Researcher: The target is a carbohydrate-binding X8 domain superfamily protein from Brassicaceae.

Target sequence: MRLLLSLLFLLALTTYSSATYCLCRDGVGEKDLQTSIDYACGVLKDCNPIHEKGPCYQPNTIKSHCDWAVNTYFQRFGQISGSCNFSGTATTSQNLPSTVVTGCLYPSSPGYVCFKIW

Starting minibinder: MPSFESQMAELREMYGDRVDEAEAAYEEYLKDNPDMSGEDDMVLFLIAYLRFDGDMEKVKAFLA

The predicted pose of the binder on its target:
Amino acid sequence: MRLLLSLLFLLALTTYSSATYCLCRDGVGEKDLQTSIDYACGVLKDCNPIHEKGPCYQPNTIKSHCDWAVNTYFQRFGQISGSCNFSGTATTSQNLPSTVVTGCLYPSSPGYVCFKIW
Amino acid sequence: MPSFESQMAELREMYGDRVDEAEAAYEEYLKDNPDMSGEDDMVLFLIAYLRFDGDMEKVKAFLA
């Protein structure tokens, strides 16, 4: 029992390397995307990375900014599934968006990559 | 939108009675950090406390 519980705990830590993101769905209207951005950024207090001078501004699309905002929220809140529930706007994904540009960092795990820069 | 109620319910489902321990630690934390009294602040504290197994140095670093 004790050894099995220790092994399960260790296995959970090693499987931790599997990335899970929260991203905005394709085909969602811009109003719902913007609402999700505003909510996530209001709670995060710092969405400078997706603003004009930030490393995640490009591509300058509401979808890309939504992806970053909801994902950063999701990671900050420990990847609990309720933290990806943006009223149907977002869903979990094992893959980054194909549009992520060099220099734009997407957190992939809770608490280890915090984008509270500035 | 994510909600305090749903996030708390998930933490209770995931961690059981340890959430009570984490809530008590949050109340102690608030004595020295009264500006962290928001619902989002509480959820973040509980998440950090539970993930770091009560290691308050790691919790404080996460919240900073």

Modeller: Every structure and binding outcome here is a computed prediction, not a measurement.

Researcher: Assume Met1Leu+Pro2His+Ile47His is introduced into the binder. Is binding predicted to drop?

Modeller: Yes, sharply, and no reliable complex emerges. In the parent sequence, Met1 and Pro2 nestle against target Tyr39 and Phe86, while Ile47 in helix 3 meets target Phe77. Polar histidines may suit these aromatic surfaces poorly, though the swaps can't be judged separately.

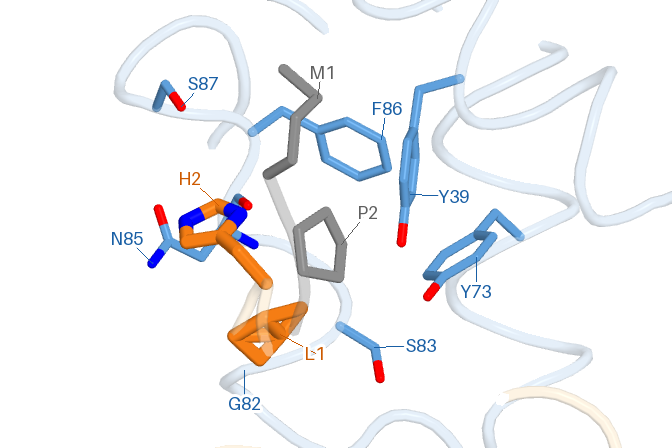
Binder Pro2His and Met1Leu, overlaid on the parent's pose near target Tyr39, Tyr73 and Phe86, with old side chains gray, new ones orange and target residues blue. Each close-up shows one of several predicted models, with close polar atoms joined by dashes; the text goes by what most predictions agree on, which may be fewer bonds.

Researcher: Would Ser6Glu+Phe62Ile hurt the predicted grip?

Modeller: Yes, it should weaken greatly, with no dependable placement. Ser6 in helix 1 has no lasting contact to lose, but Phe62 in helix 4 rests against target Arg76 and Gly111. Removing that ring may cost support.

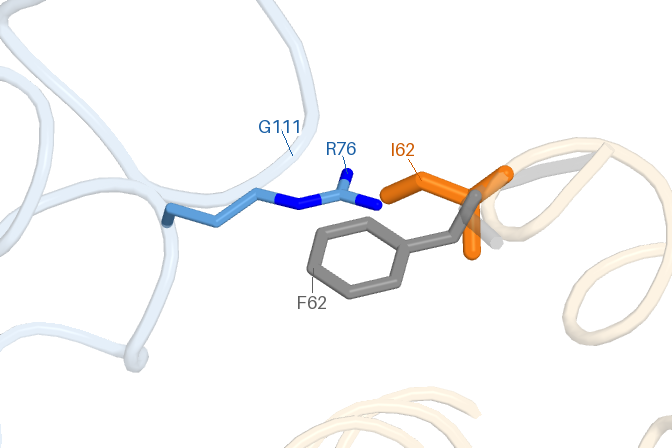
Phe62Ile, overlaid on the parent's pose beside target Arg76 and Gly111.

Researcher: Is Gln7His+Arg51Leu predicted to be harmful or helpful?

Modeller: Harmful. Gln7 in helix 1 hydrogen-bonds to target Tyr73 and Ser83; histidine gives up those bonds and leans on target Tyr73, Phe77 and Ile80. In helix 3, the shorter Leu51 only grazes target Pro110, where arginine sits firmly.

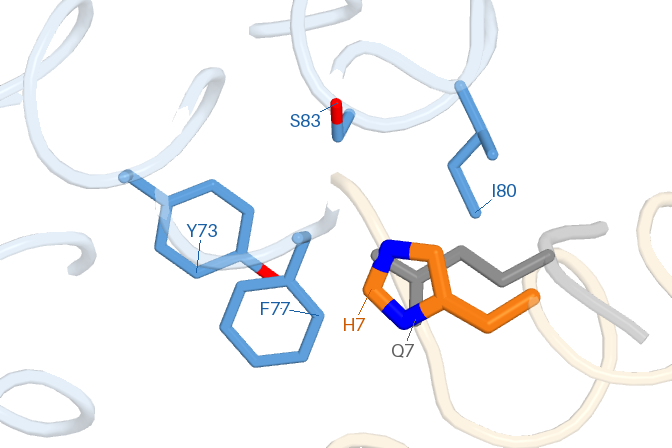
Gln7His with target Tyr73, Phe77, Ile80 and Ser83.

Researcher: Assume Gln7Tyr+Glu10Lys+Phe52Val. Does predicted binding drop?

Modeller: Yes, steeply, and the binder finds no convincing position. Glu10 hydrogen-bonds to target Ser81, including its backbone, and lysine can't accept such bonds. Tyrosine may also crowd position 7. Phe52 only brushes target Tyr112 to begin with.

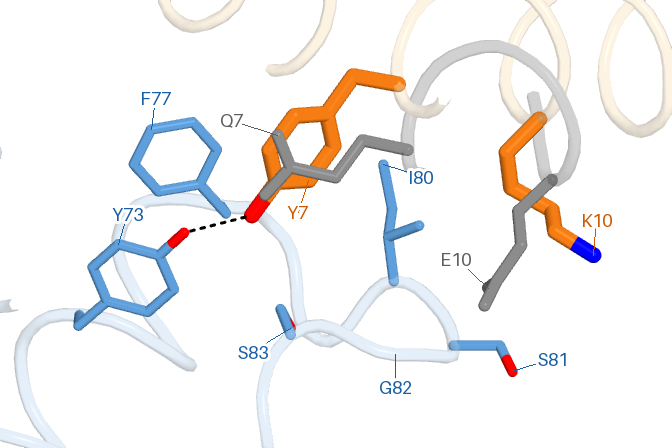
Gln7Tyr and Glu10Lys near target Tyr73, Ile80 and Ser81.

Researcher: Would Asp40Asn+Ile47Phe hurt the modelled grip?

Modeller: Yes, badly, leaving the pose unresolved. Both sit in helix 3, Asp40 against target Val43 and Ile47 against target Phe77. The lost charge or the bulkier ring could be responsible.

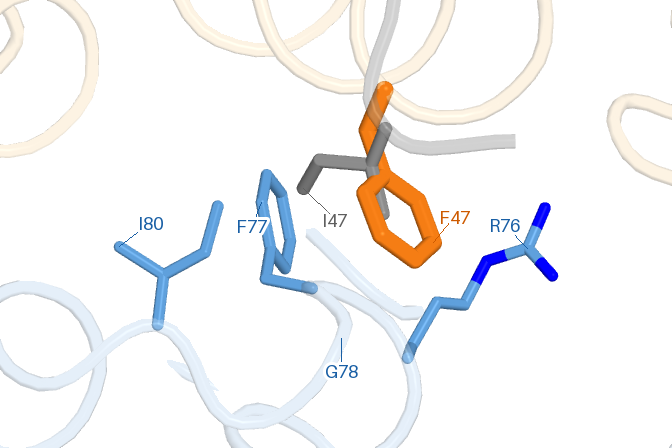
Ile47Phe beside target Phe77 and Ile80.

Researcher: Is Ala48Tyr+Phe62Ile harmful or helpful in the predictions?

Modeller: Helpful, so this becomes the parent sequence. Ala48 makes no steady contact, whereas tyrosine reaches from helix 3 to hydrogen-bond with the backbone of target Arg76. Ile62 keeps its own backbone bond to that arginine but loses the ring's packing, and binder Arg51 leaves target Pro110. Since Phe62Ile also appears in an earlier setback, the tyrosine may be compensating for it.

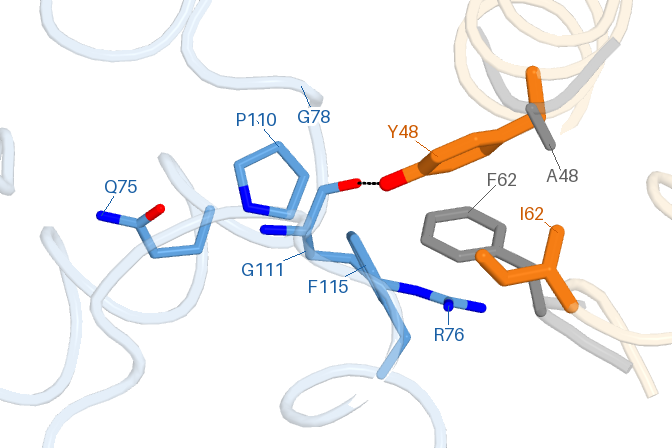
Phe62Ile and Ala48Tyr around target Arg76, Pro110 and Gly111.

Researcher: Assume Gln7Asn+Arg51Lys+Leu63Gly comes next. Is binding predicted to fall?

Modeller: Yes, a long way. The shorter Asn7 still touches target Ile80 but loses the bonds to target Tyr73 and Ser83. Lys51 meets target Pro110 instead of bonding to the backbone of target Gly78, as Arg51 now does. Glycine may loosen helix 4, where Ile62 loses its bond to target Arg76. New contacts with target Ile117 and Trp118 don't make up for this.

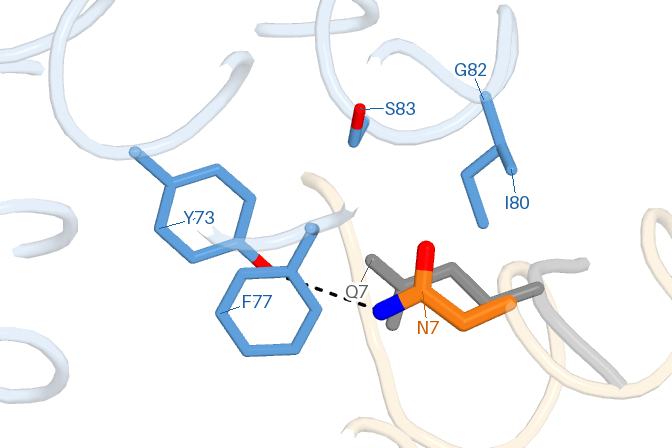
Gln7Asn with target Tyr73, Ile80 and Ser83.

Researcher: Would Val43Leu+Leu44Ile hurt the predicted hold?

Modeller: Yes, it should weaken. These helix 3 positions keep their partners, target Phe77 for both and target Arg76 for position 44. Binder Ile47 gains target Ile80, while Ile62 loses its bond to target Arg76. Altered branching might shift the fit, but the contacts explain little.

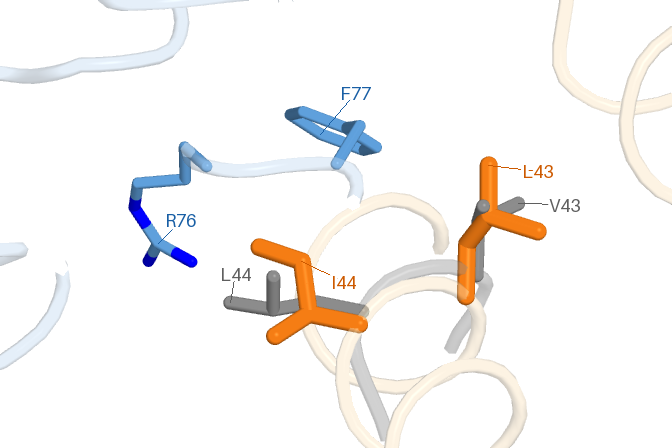
Leu44Ile and Val43Leu against target Arg76 and Phe77.

Researcher: Is Tyr48Ile+Arg51Leu expected to harm or help?

Modeller: Harm, considerably. Neither new side chain can hydrogen-bond, so their links to the target backbone at Arg76 and Gly78 vanish. Ile48 settles against target Cys114 and Leu51 against target Pro110, apparently poor substitutes.

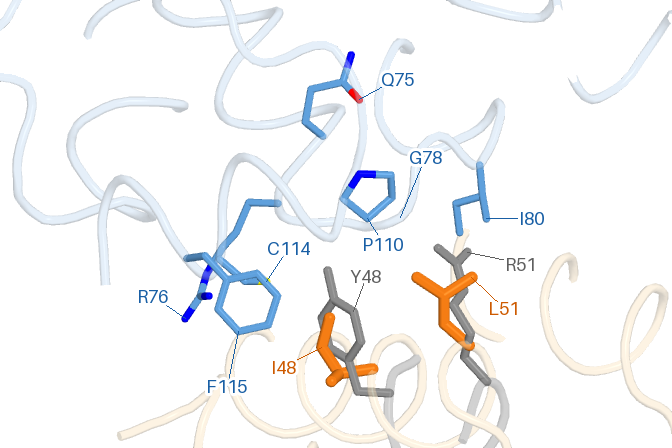
Tyr48Ile and Arg51Leu near target Arg76, Gly78, Pro110 and Cys114.

Researcher: Assume Gln7Met+Glu27Lys+Met42Gln. Is binding predicted to drop?

Modeller: No, it's predicted to rise, and all of these swaps enter the parent sequence. Met7 trades glutamine's hydrogen bonds for a flexible, nonpolar fit along target Ile80, Gly82 and Ser83. Binder Ile47 also reaches target Ile80, and Tyr48 bonds to the backbone of target Gly78. Positions 27 and 42 stay off the target, so methionine is the likeliest contributor, though indirect effects remain possible.

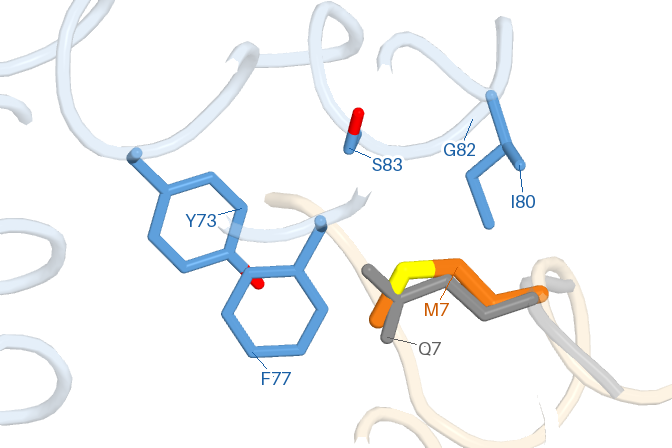
Gln7Met beside target Ile80, Gly82 and Ser83.

Researcher: Would Ser6Glu+Val43Leu hurt the computed grip?

Modeller: No, it should improve, and both are carried forward. The longer Glu6 gains a hydrogen bond to target Asn85, while Leu43 stays against target Phe77. Binder Met14 meets target Ile80, and Arg51 returns to target Pro110 as it and Tyr48 give up contacts with target Gly78. Each swap appears in an earlier losing step, so the surrounding sequence seems to matter.

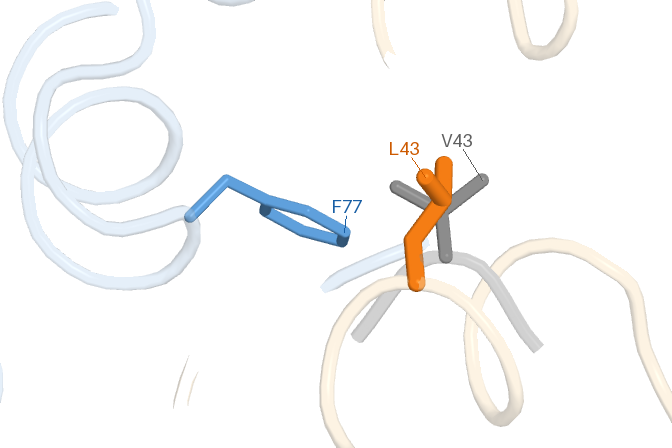
Val43Leu against target Phe77.

Researcher: Is Glu6Leu+Glu10Ser predicted to be harmful or helpful?

Modeller: Neither; it's roughly neutral, and the parent sequence stays. Leu6 replaces the bond to target Asn85 with packing there and at target Gly82. Ser10 still hydrogen-bonds to target Ser81 and Gly82, but loses glutamate's packing against target Ile80. Small gains nearby, such as binder Leu11 meeting that isoleucine, may offset the losses.

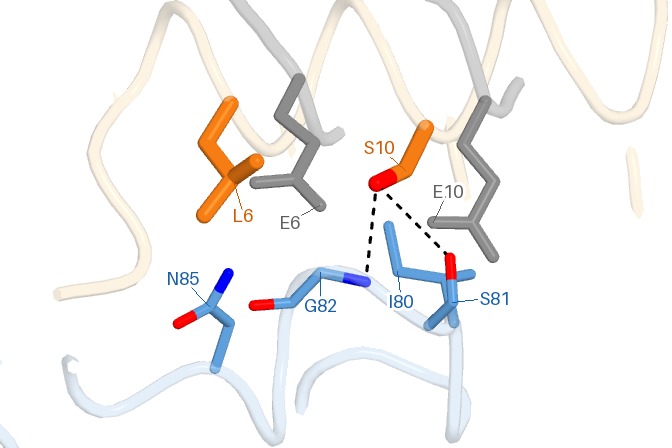
Glu10Ser and Glu6Leu with target Ile80, Ser81, Gly82 and Asn85.

Researcher: Assume Asp40Glu+Tyr48Glu. Does predicted binding drop?

Modeller: Yes, heavily. Glu40 keeps aspartate's contacts with target Val43 and Phe77. Tyr48 in this parent bonds to the target backbone at Arg76 and Gly111, whereas Glu48 holds nothing steadily. A carboxylate can't donate to backbone carbonyls as tyrosine's hydroxyl can, which may explain the loss. Binder Arg51 also leaves target Pro110.

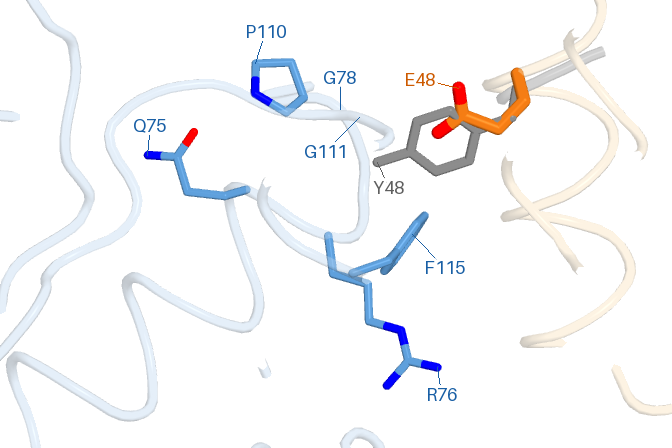
Tyr48Glu near target Arg76, Pro110 and Gly111.

Researcher: Would Met7Gln+Asp40Tyr+Ile62Phe hurt the modelled hold?

Modeller: Yes, it should weaken greatly. Gln7 bonds to target Tyr73 but leaves target Gly82, and Tyr40 adds a bond to target Tyr39. Phe62 shifts from target Gly111 to Cys114. Meanwhile binder Tyr48 loses target Gly111, and Ile47 loses target Ile80. The larger rings may be displacing helix 3.

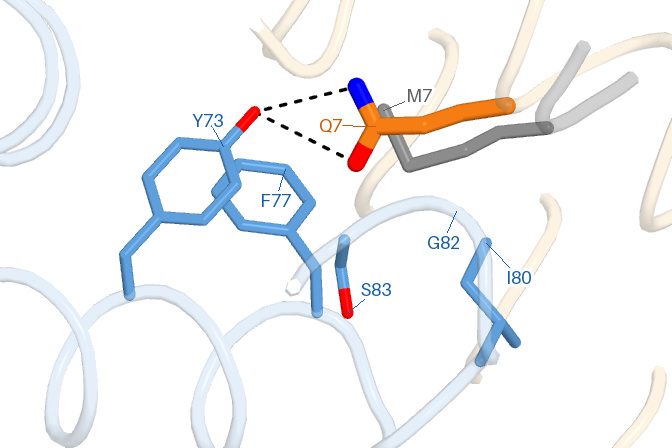
Met7Gln with target Tyr73, Ile80, Gly82 and Ser83.

Researcher: Is Met7Gln+Tyr48Ala+Arg51Leu harmful or helpful, as predicted?

Modeller: Very harmful, with no trustworthy arrangement of the complex. It removes Met7's fit against target Ile80, Tyr48's bonds to the target backbone and Arg51's long reach to target Pro110. Weakening helices 1 and 3 together probably leaves too little support.

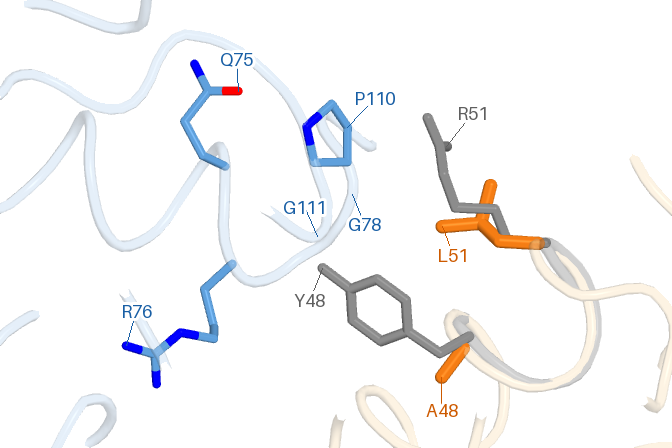
Tyr48Ala and Arg51Leu, overlaid on the parent's pose near target Arg76, Pro110 and Gly111.

Researcher: Assume Met7Gln+Tyr48Ala+Ile62Tyr instead. Is binding predicted to drop?

Modeller: Yes, though less severely. Gln7 bonds to target Tyr73 and Ser83 but loses methionine's packing, and Ala48 makes no lasting contact. Tyr62 lies against target Arg76 and bonds to its backbone, perhaps partly replacing Tyr48. Keeping Arg51 could also soften the fall.

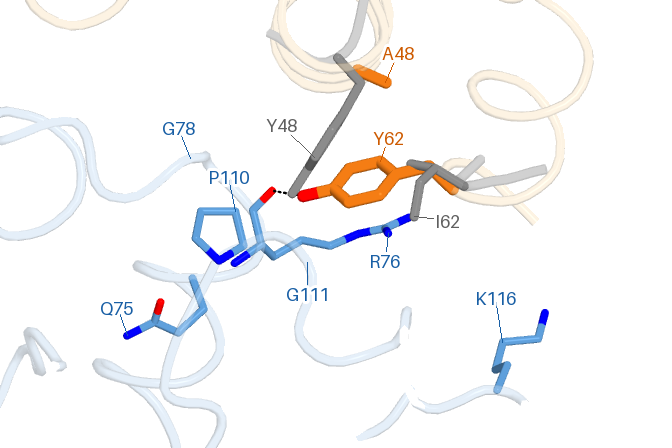
Ile62Tyr and Tyr48Ala around target Arg76 and Gly111.

Researcher: Would Arg51Leu+Ile62Tyr hurt the predicted grip?

Modeller: Yes, it should weaken. Leu51 only skims target Pro110. With Tyr48 present, Tyr62 lies against target Cys114, giving up Ile62's contact with target Gly111 and making no bond to target Arg76. The two tyrosines may compete for the same space.

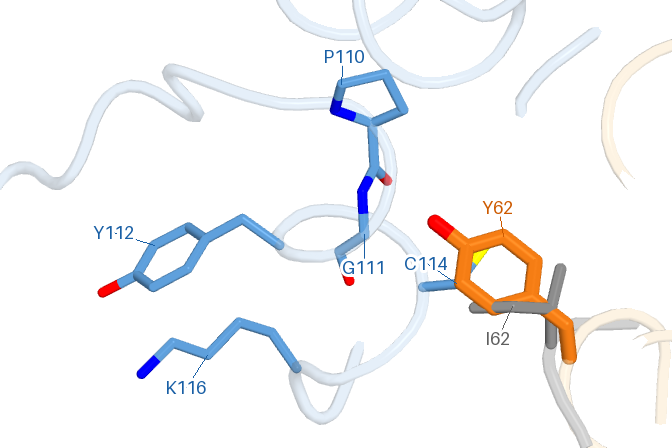
Ile62Tyr near target Pro110, Gly111 and Cys114.

Researcher: Is Met7Gln+Asp40Tyr predicted to harm or help?

Modeller: Harm, and by a lot. Gln7 and Tyr40 again bond to target Tyr73 and Tyr39 respectively, but position 7 loses target Gly82 and binder Ile47 loses target Ile80. So this pair is damaging even without Ile62Phe, and extra hydrogen bonds don't guarantee a better interface.

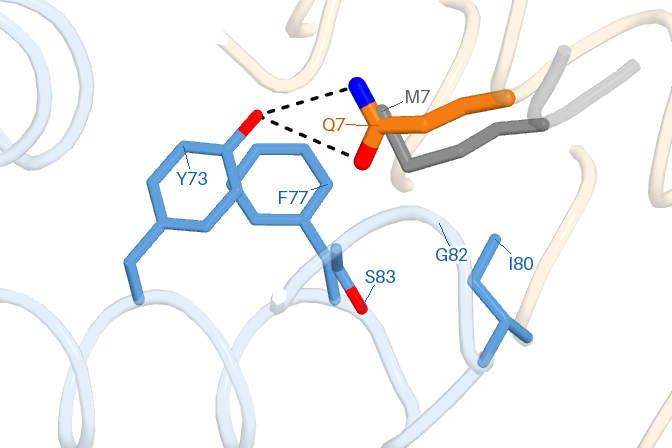
Met7Gln beside target Tyr73, Ile80 and Ser83.

Researcher: Which design comes out best?

Modeller: The parent sequence carrying Ser6Glu+Gln7Met+Glu27Lys+Met42Gln+Val43Leu+Ala48Tyr+Phe62Ile. It is predicted to bind far better than the start, with a confidently modelled interface.

Final sequence: MPSFEEMMAELREMYGDRVDEAEAAYKEYLKDNPDMSGEDDQLLFLIYYLRFDGDMEKVKAILA

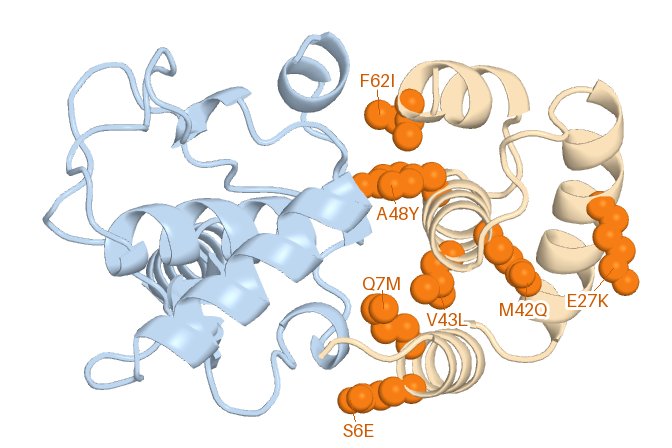
The final complex, with the target pale blue, the binder pale orange and side chains that differ from the start as orange spheres.

Researcher: What does this target want from a binder?

Modeller: The predictions favor nonpolar cover for target Phe77 and Ile80, supplied by binder Met7, Met14, Leu43, Leu44 and Ile47. Alongside, binder Met1 and Pro2 fit against target Tyr39 and Phe86.

Around that patch, they favor well-placed polar groups. Binder Tyr48 bonds to the target backbone at Arg76 and Gly111, with the compact Ile62 nearby and the long Arg51 against target Pro110. Binder position 10 seems to need a hydrogen-bond acceptor for target Ser81 and Gly82, either glutamate or serine, while position 6 appears to accept glutamate or leucine.

They disfavor removing Tyr48, replacing Asp40 or Arg51, putting rings at position 47, adding lysine at 10 or returning Met7 to glutamine. Those swaps all come bundled with others, so each warning is an inference from the combinations tried.